Designing a minibinder for ribosomal protein bL9

The target is large ribosomal subunit protein bL9 from Marinicella.

Target sequence: MQVILLDKVQNLGDLGDVVDVKSGFARNYLIPQKMAARASTENIKAFEAQKAELIAKAEESLAAAKARAEALKDVRIAISANASPEGHLYGSVGPREISEKLTDSGYPVDASEVIMGEGPLKEVGEFTVNLSLYADVETDVIVVVEAIEEDA

Starting binder sequence: SSYEKMELQKFLHHHNPEVLISMIKSPEGRRDLREFMMEQLGIEPTEESIRRMDRIFDEVVEEYEEEERRRQ

The two are predicted to dock like this:
Amino acid sequence: MQVILLDKVQNLGDLGDVVDVKSGFARNYLIPQKMAARASTENIKAFEAQKAELIAKAEESLAAAKARAEALKDVRIAISANASPEGHLYGSVGPREISEKLTDSGYPVDASEVIMGEGPLKEVGEFTVNLSLYADVETDVIVVVEAIEEDA
Amino acid sequence: SSYEKMELQKFLHHHNPEVLISMIKSPEGRRDLREFMMEQLGIEPTEESIRRMDRIFDEVVEEYEEEERRRQ
């Protein structure tokens, strides 16, 4: 099924692209969510009437995300956590902890933007953590997990 | 692997995760999303790769629902 994209879709295309997708996914998700419309002559014409506004909004969002990615590139943060003598955390360090530390360090980041495919961090060490800021816009930060020194 | 899971997480984050999670929970919706994701990531559909993708879907659903419970 050919559809015209009404927004940028991760791994599929940009706003205004005409792409082929499986009809089940298009009918059951993309079209009902207003992320795409069937690539009919009428729908393409309707898109052209809205095109300038949609593109301007998408360009603004993309530029903001790219600026954030540049500011975050190679940022290094340290998180102190309770750990065993072998360096295993009694808890874990996940997206919430990372986003809070980044935000507290002057880099506003939402927990949903922190992508951790192997799950939360469970040991002390240095880890590269991915941030996904906009569809197909991402950067990595360095998270250093350190053991909390116990009080004497 | 972690690449496929990360790409699914990114897709969900940027594209209405509530709706996509509901879709994954239905057999027809899961098939639609699986076929889409495997095609976009260039994954050849085999019995093993389909089983692996379904395991990733199960993991992502559980993580999403756990996080929703923690917000409440």

Every structure and change in binding described here comes from prediction, and none has been measured in the lab.

1. Following Lys10→Gln, the target is predicted to be bound far more weakly than by the parent sequence. Lys10, on the binder's first helix, lies against target Ile115 and Ser132 and forms a salt bridge with Glu138. Glutamine is shorter and neutral, so the lost charge pairing is a likely cause, although the variant cannot be placed reliably enough to read its contacts. Lys10 stays.

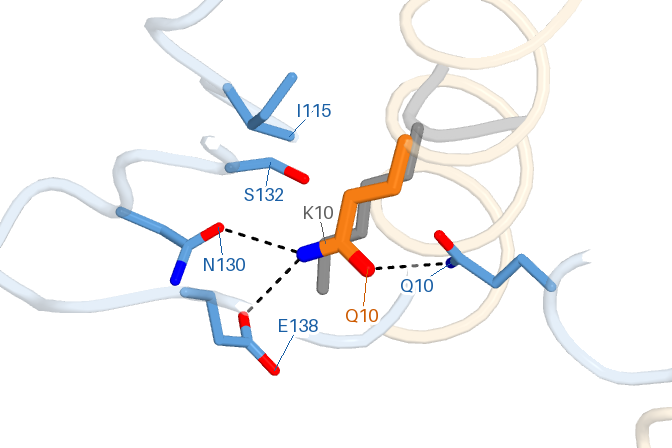
Lys10→Gln near target Ile115, Ser132 and Glu138, with the old side chain in gray, the new one in orange and target residues in blue. Only one of the repeated predictions is pictured each time, with dashes for its possible hydrogen bonds; some don't hold up in repeat predictions, and the text doesn't count them.

2. In the Asp32→Tyr variant, the binder's modelled hold on the target is much weaker. Asp32, on the third helix, sits against target Gly24 and hydrogen-bonds to Asn28. No dependable complex emerges with tyrosine. A small carboxylate can come close to the target helix here, whereas a bulky ring probably cannot fit or make the same bond.

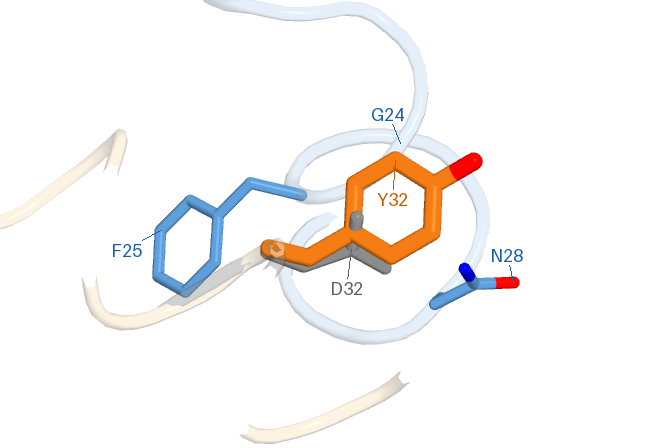
Asp32→Tyr laid onto the parent's pose, beside target Gly24, Phe25 and Asn28.

3. Predicted affinity after Lys10→Tyr + Phe11→Val stands far below that of the parent sequence. The pair removes the salt bridge to target Glu138 and shrinks the side chain that covers target Val9, Gln10 and Phe25. The binding mode becomes uncertain. Losing the lysine was costly by itself in candidate 1, so this says little about valine.

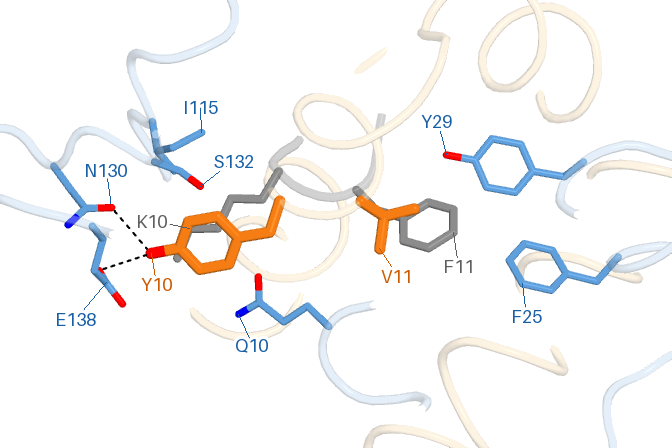
Lys10→Tyr + Phe11→Val among target Gln10, Phe25, Ile115 and Glu138.

4. Following His13→Lys + His15→Gly, the target is expected to be bound better than by the parent sequence. Lys13 keeps the histidine's contacts with target Ser112 and Glu113, including a hydrogen bond to Ser112, though the bond to that residue's backbone goes. His15, in the loop after the first helix, touched target Val9 and Met35 and bonded to Tyr29 and the Gln10 backbone; glycine only grazes Tyr29 and Met35. Binder Asn16 now makes a backbone hydrogen bond to Tyr29, binder Phe11 trades Val9 for Tyr29, and binder Lys5 bonds to the target's Gly117 backbone. A more pliable loop or a positive charge near Glu113 could be responsible. Both mutations enter the parent sequence.

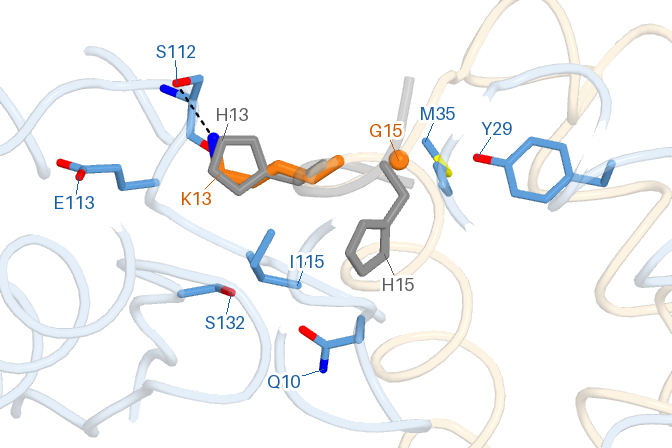
His13→Lys + His15→Gly, with target Tyr29, Met35, Ser112 and Glu113.

5. In the Gln9→Met variant, the computed hold on the target is stronger. Both side chains reach from the first helix to target Ile115, so the partner is unchanged. The gain plausibly comes from covering a hydrophobic residue with a flexible, nonpolar side chain instead of an amide. Met9 is carried forward.

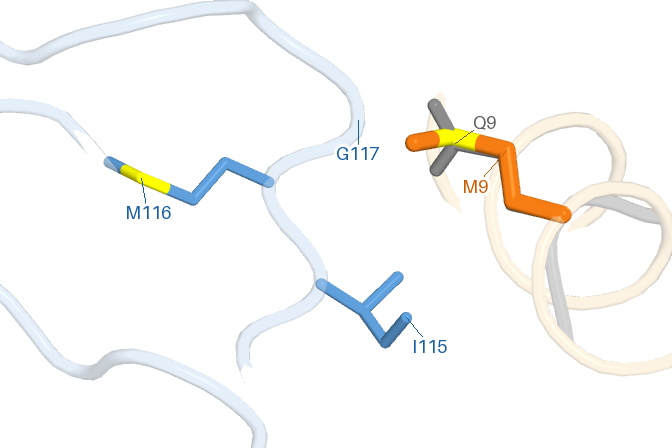
Gln9→Met beside target Ile115, Met116 and Gly117.

6. Modelled affinity after Phe36→Tyr stands below that of the parent sequence. Phe36, on the third helix, fits against a hydrophobic patch made of target Leu12, Val21 and Phe25. Tyrosine keeps Leu12 and Phe25 but loses Val21, and binder Phe11 comes away from target Tyr29. The added hydroxyl seems poorly suited to this greasy surface, and Phe36 stays.

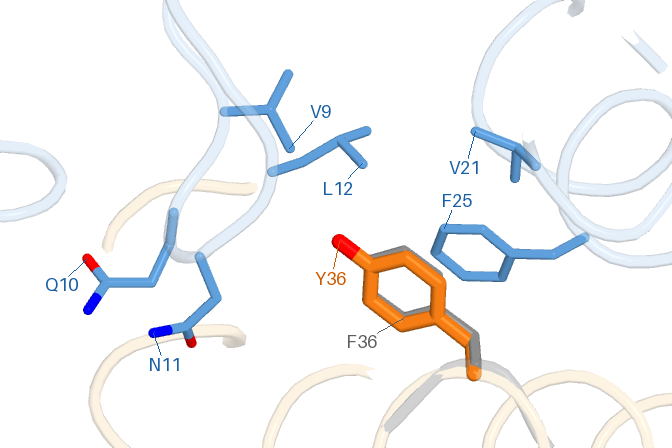
Phe36→Tyr at target Leu12, Val21 and Phe25.

7. Following His14→Ser + Val19→Tyr, the prediction is for much poorer binding than with the parent sequence. His14, at the end of the first helix, hydrogen-bonds to target Ser132 and rests against Tyr134 and Ala135. Val19, on the second helix, meets target Tyr29 and Gln33. Serine may be too short at one site, or tyrosine too large at the other; with no trustworthy complex, the two cannot be told apart.

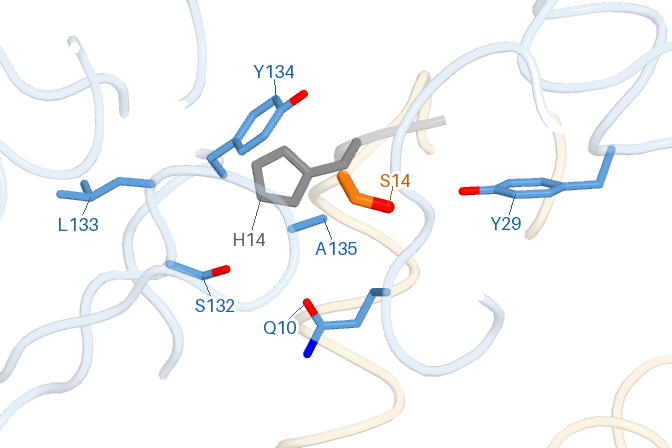
His14→Ser near target Ser132, Tyr134 and Ala135.

8. In the Glu7→Met variant, the predicted hold is far weaker. Glu7, on the first helix, hydrogen-bonds to target Asn11 but also lies near the like-charged Glu138. Methionine removes that repulsion and still touches Asn11, without the bond. Elsewhere, binder Lys10 gains target Gln10, binder Met23 moves from target Phe25 to Asn28, and binder Phe36 loses target Val21. The hydrogen bond appears to be worth more than relief from the charge.

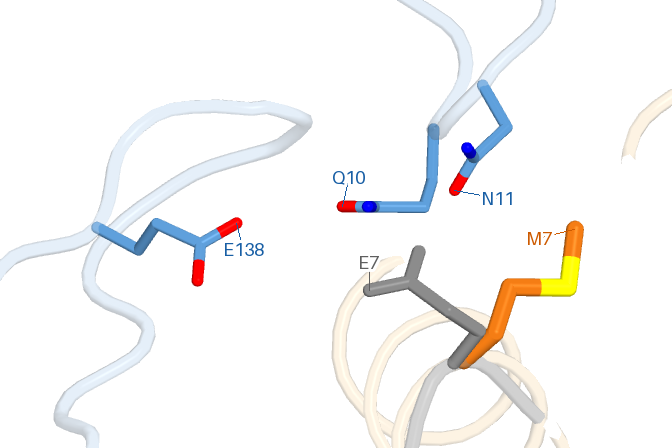
Glu7→Met with target Gln10, Asn11 and Glu138.

9. Computed affinity after His14→Leu stands far below that of the parent sequence, and the binder's position on the target is unresolved. This time residue 14 changes alone. Leucine offers bulk for target Tyr134 and Ala135 but cannot hydrogen-bond to Ser132, which suggests that the histidine's polar atoms matter.

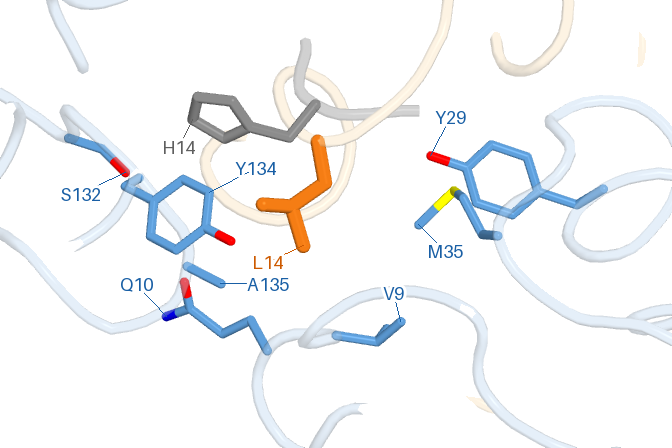
His14→Leu near target Gln10, Ser132, Tyr134 and Ala135.

10. Following Leu33→Phe, the model has the target bound better than by the parent sequence. Residue 33, on the third helix, contacts target Phe25 before and after, now with a ring of its own. Binder Leu20 also reaches Phe25, binder Phe11 regains target Val9, and binder Glu39 meets target Lys22. The larger side chain probably completes the hydrophobic cluster around Phe25. Phe33 joins the parent sequence.

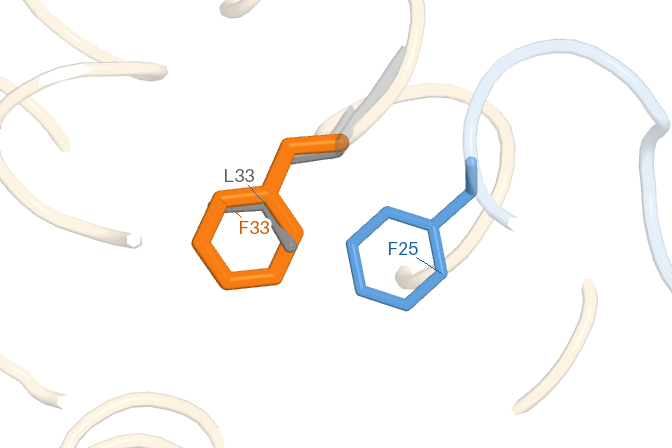
Leu33→Phe beside target Phe25.

11. In the His14→Glu + Asn16→Val variant, the expected hold on the target is much weaker, with no credible bound arrangement. Glutamate brings a negative charge to the site by target Ser132 and Tyr134. In the binder's loop, Asn16 bonds to target Gln33 and, through its backbone, to Tyr29; valine has no polar side chain and may strain the turn. Either mutation could account for the loss.

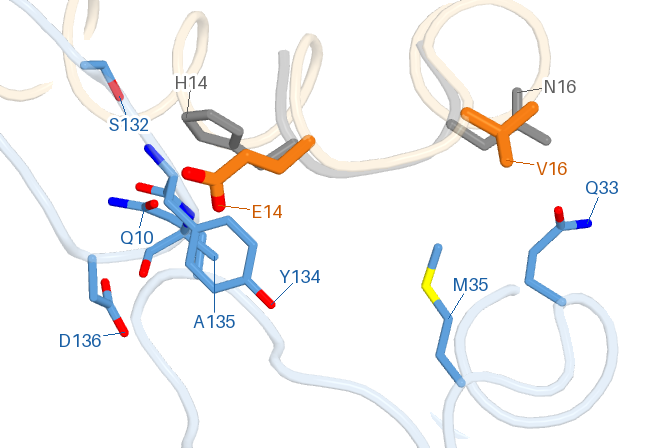
His14→Glu + Asn16→Val laid onto the parent's pose, with target Gln33, Ser132, Tyr134 and Asp136.

12. Predicted affinity after Glu35→Gln + Met37→Ser stands far below that of the parent sequence. These third-helix residues only brush target Lys22 and Asn11, respectively, and their replacements make no lasting contact. Binder Phe36, between them, loses target Val21. The contacts hardly explain so large a drop; Met37 may support the binder's fold, or Glu35 may attract Lys22 from a distance.

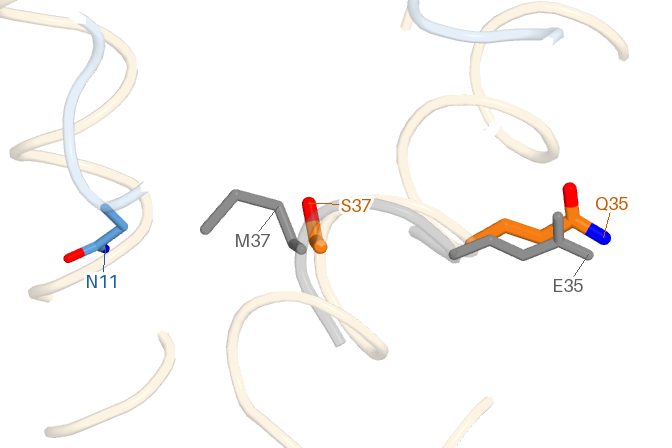
Glu35→Gln + Met37→Ser, with target Asn11.

13. Following Glu35→Met + Leu41→Gln, binding is computed to be far poorer than with the parent sequence. Met35 makes fuller contact with target Lys22 than the glutamate did, while binder Glu39 loses it. Gln41 gives up the leucine's faint touch on target Asn11. Binder His14 gains target Leu133 and binder Met23 gains target Asn28, so the contacts again offer little explanation. Like candidate 12, this pair removes both an acid and a hydrophobic residue from the third helix, and either could matter.

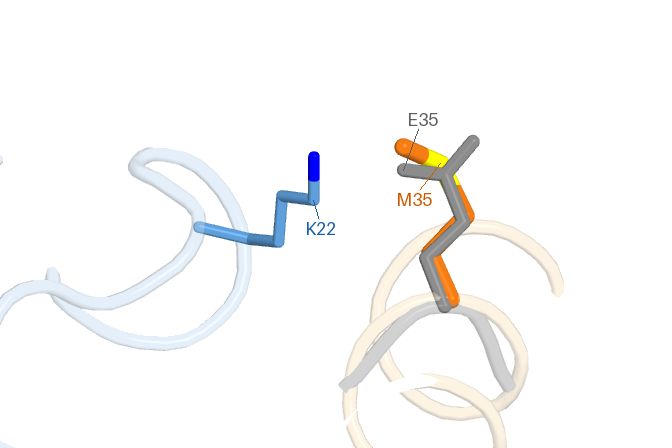
Glu35→Met beside target Lys22.

14. In the His14→Asn + Glu18→Pro variant, the modelled hold is stronger. Asn14 preserves the hydrogen bond to target Ser132 and the contacts with Tyr134 and Ala135, and adds a bond to target Gln10. Binder Lys13 shifts its hydrogen bond from target Ser112 to the Ser132 backbone. Neither residue at position 18 steadily contacts the target, but proline may stiffen the start of the second helix. The amide's bridging role is an appealing explanation, though its effect is not isolated. Both mutations are carried forward.

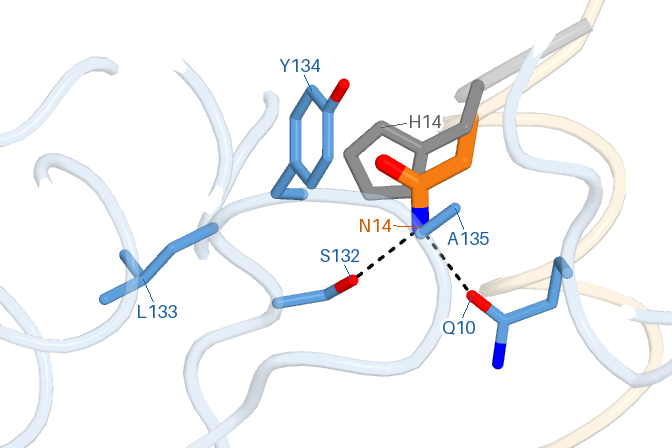
His14→Asn with target Gln10, Ser132, Tyr134 and Ala135.

15. Expected affinity after Glu7→Val + Val19→Ile stands far below that of the parent sequence. Val7 only skims target Asn11, and Ile19 keeps target Tyr29 but loses Gln33. Binder Lys10 gains target Gln10 and Asn130, while binder Lys5, Leu20 and Phe36 part from target Gly117, Phe25 and Val21, respectively. The missing bond to Asn11 echoes candidate 8, but isoleucine may contribute too.

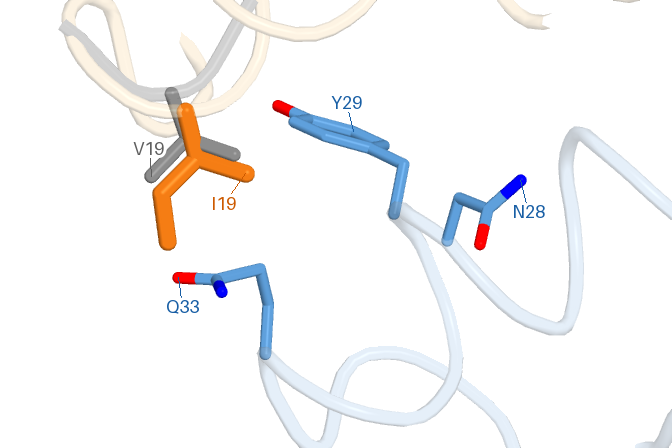
Val19→Ile near target Asn28, Tyr29 and Gln33.

16. Following Phe36→Tyr, now in a background that includes Phe33, the target is predicted to be bound far less well than by the parent sequence. The tyrosine retains target Phe25 but loses both Leu12 and Val21, and binder Lys5 loses its bond to the target's Gly117 backbone. The penalty is larger than in candidate 6, perhaps because the fuller cluster leaves less room for a hydroxyl.

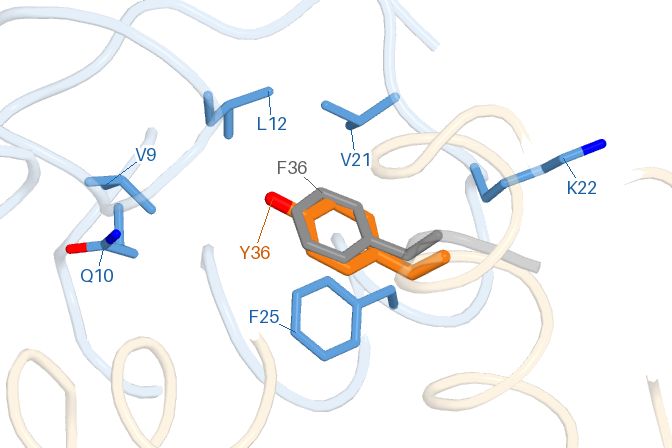
Phe36→Tyr among target Leu12, Val21, Lys22 and Phe25.

17. In the Asn14→Ser + Leu20→Lys variant, the computed hold is much weaker, and the model settles on no reliable complex. Serine is probably too short to span target Gln10 and Ser132 as asparagine does. Lysine replaces a second-helix leucine that lies against target Phe25 and Tyr29, putting a charge into the aromatic cluster. Either could be enough.

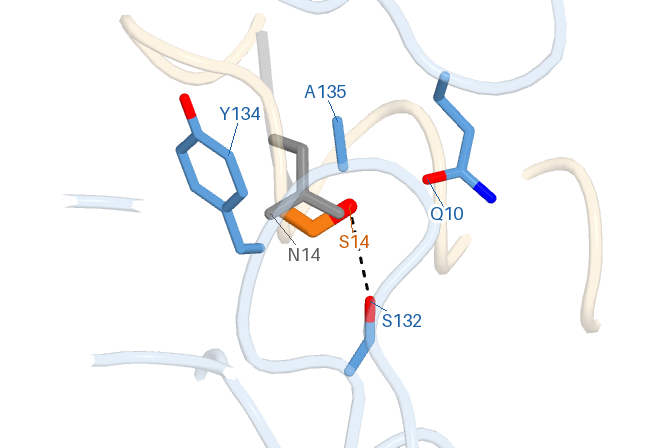
Asn14→Ser near target Gln10, Ser132, Tyr134 and Ala135.

18. Modelled affinity after Asn14→Phe stands far below that of the parent sequence. The ring lies along target Ser132, Leu133, Tyr134 and Ala135, but the hydrogen bonds to Gln10 and Ser132 are gone. Binder Lys13 moves its bond from the target's Ser132 backbone to that of Ser112. Together with candidate 9, this suggests that nonpolar contact cannot replace hydrogen bonding here.

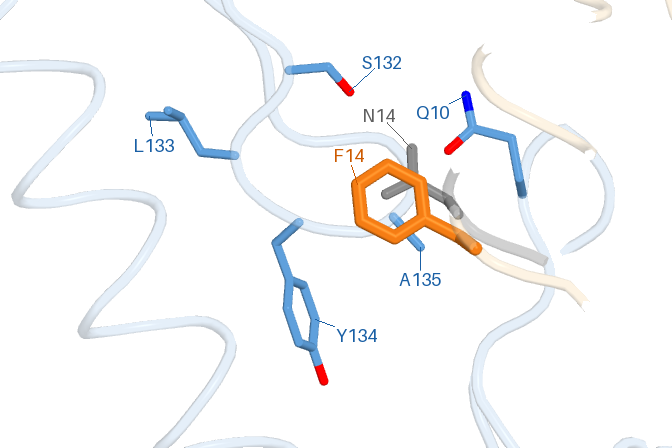
Asn14→Phe along target Ser132, Leu133, Tyr134 and Ala135.

The best design is candidate 14, which carries Gln9→Met + His13→Lys + His14→Asn + His15→Gly + Glu18→Pro + Leu33→Phe. Its interface is modelled with confidence, and it is predicted to bind far better than the starting design.

Final binder sequence: SSYEKMELMKFLKNGNPPVLISMIKSPEGRRDFREFMMEQLGIEPTEESIRRMDRIFDEVVEEYEEEERRRQ

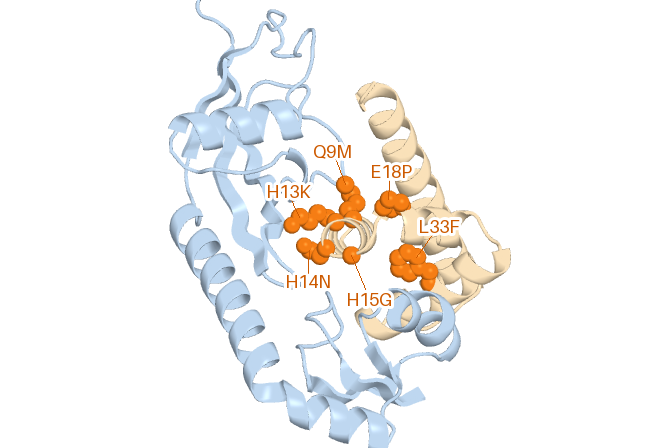
The final complex, with the target in pale blue, the binder in pale orange and side chains that differ from the start as orange spheres.

The predictions favor a binder that surrounds target Phe25 and Tyr29 with hydrophobic side chains, here Phe11, Val19, Leu20, Met23, Phe33 and Phe36. Phenylalanine does better than leucine at 33, and better than tyrosine at 36, where it also meets target Leu12 and Val21. At a second nonpolar site, target Ile115, binder Met6 makes contact and methionine is preferred to glutamine at 9.

Around these patches, the models favor well-matched polar residues: Lys10 for the salt bridge to target Glu138, Glu7 for the bond to Asn11 despite the nearby like charge, and a small Asp32 against Gly24 and Asn28. Position 14 appears to need a medium-sized hydrogen-bonding side chain, histidine or asparagine, that reaches target Ser132. Binder Asn16 links to target Tyr29 and Gln33, while Lys13, Gly15 and Pro18 are supported only as parts of paired mutations.

The changes to avoid, on these predictions, are nonpolar residues at 7 or 14, loss of the charge at 10, and tyrosine at 32 or 36. Binder Glu35, Met37 and Leu41 also deserve caution: they have little contact with the target, yet both candidates that alter them lose much of their predicted affinity.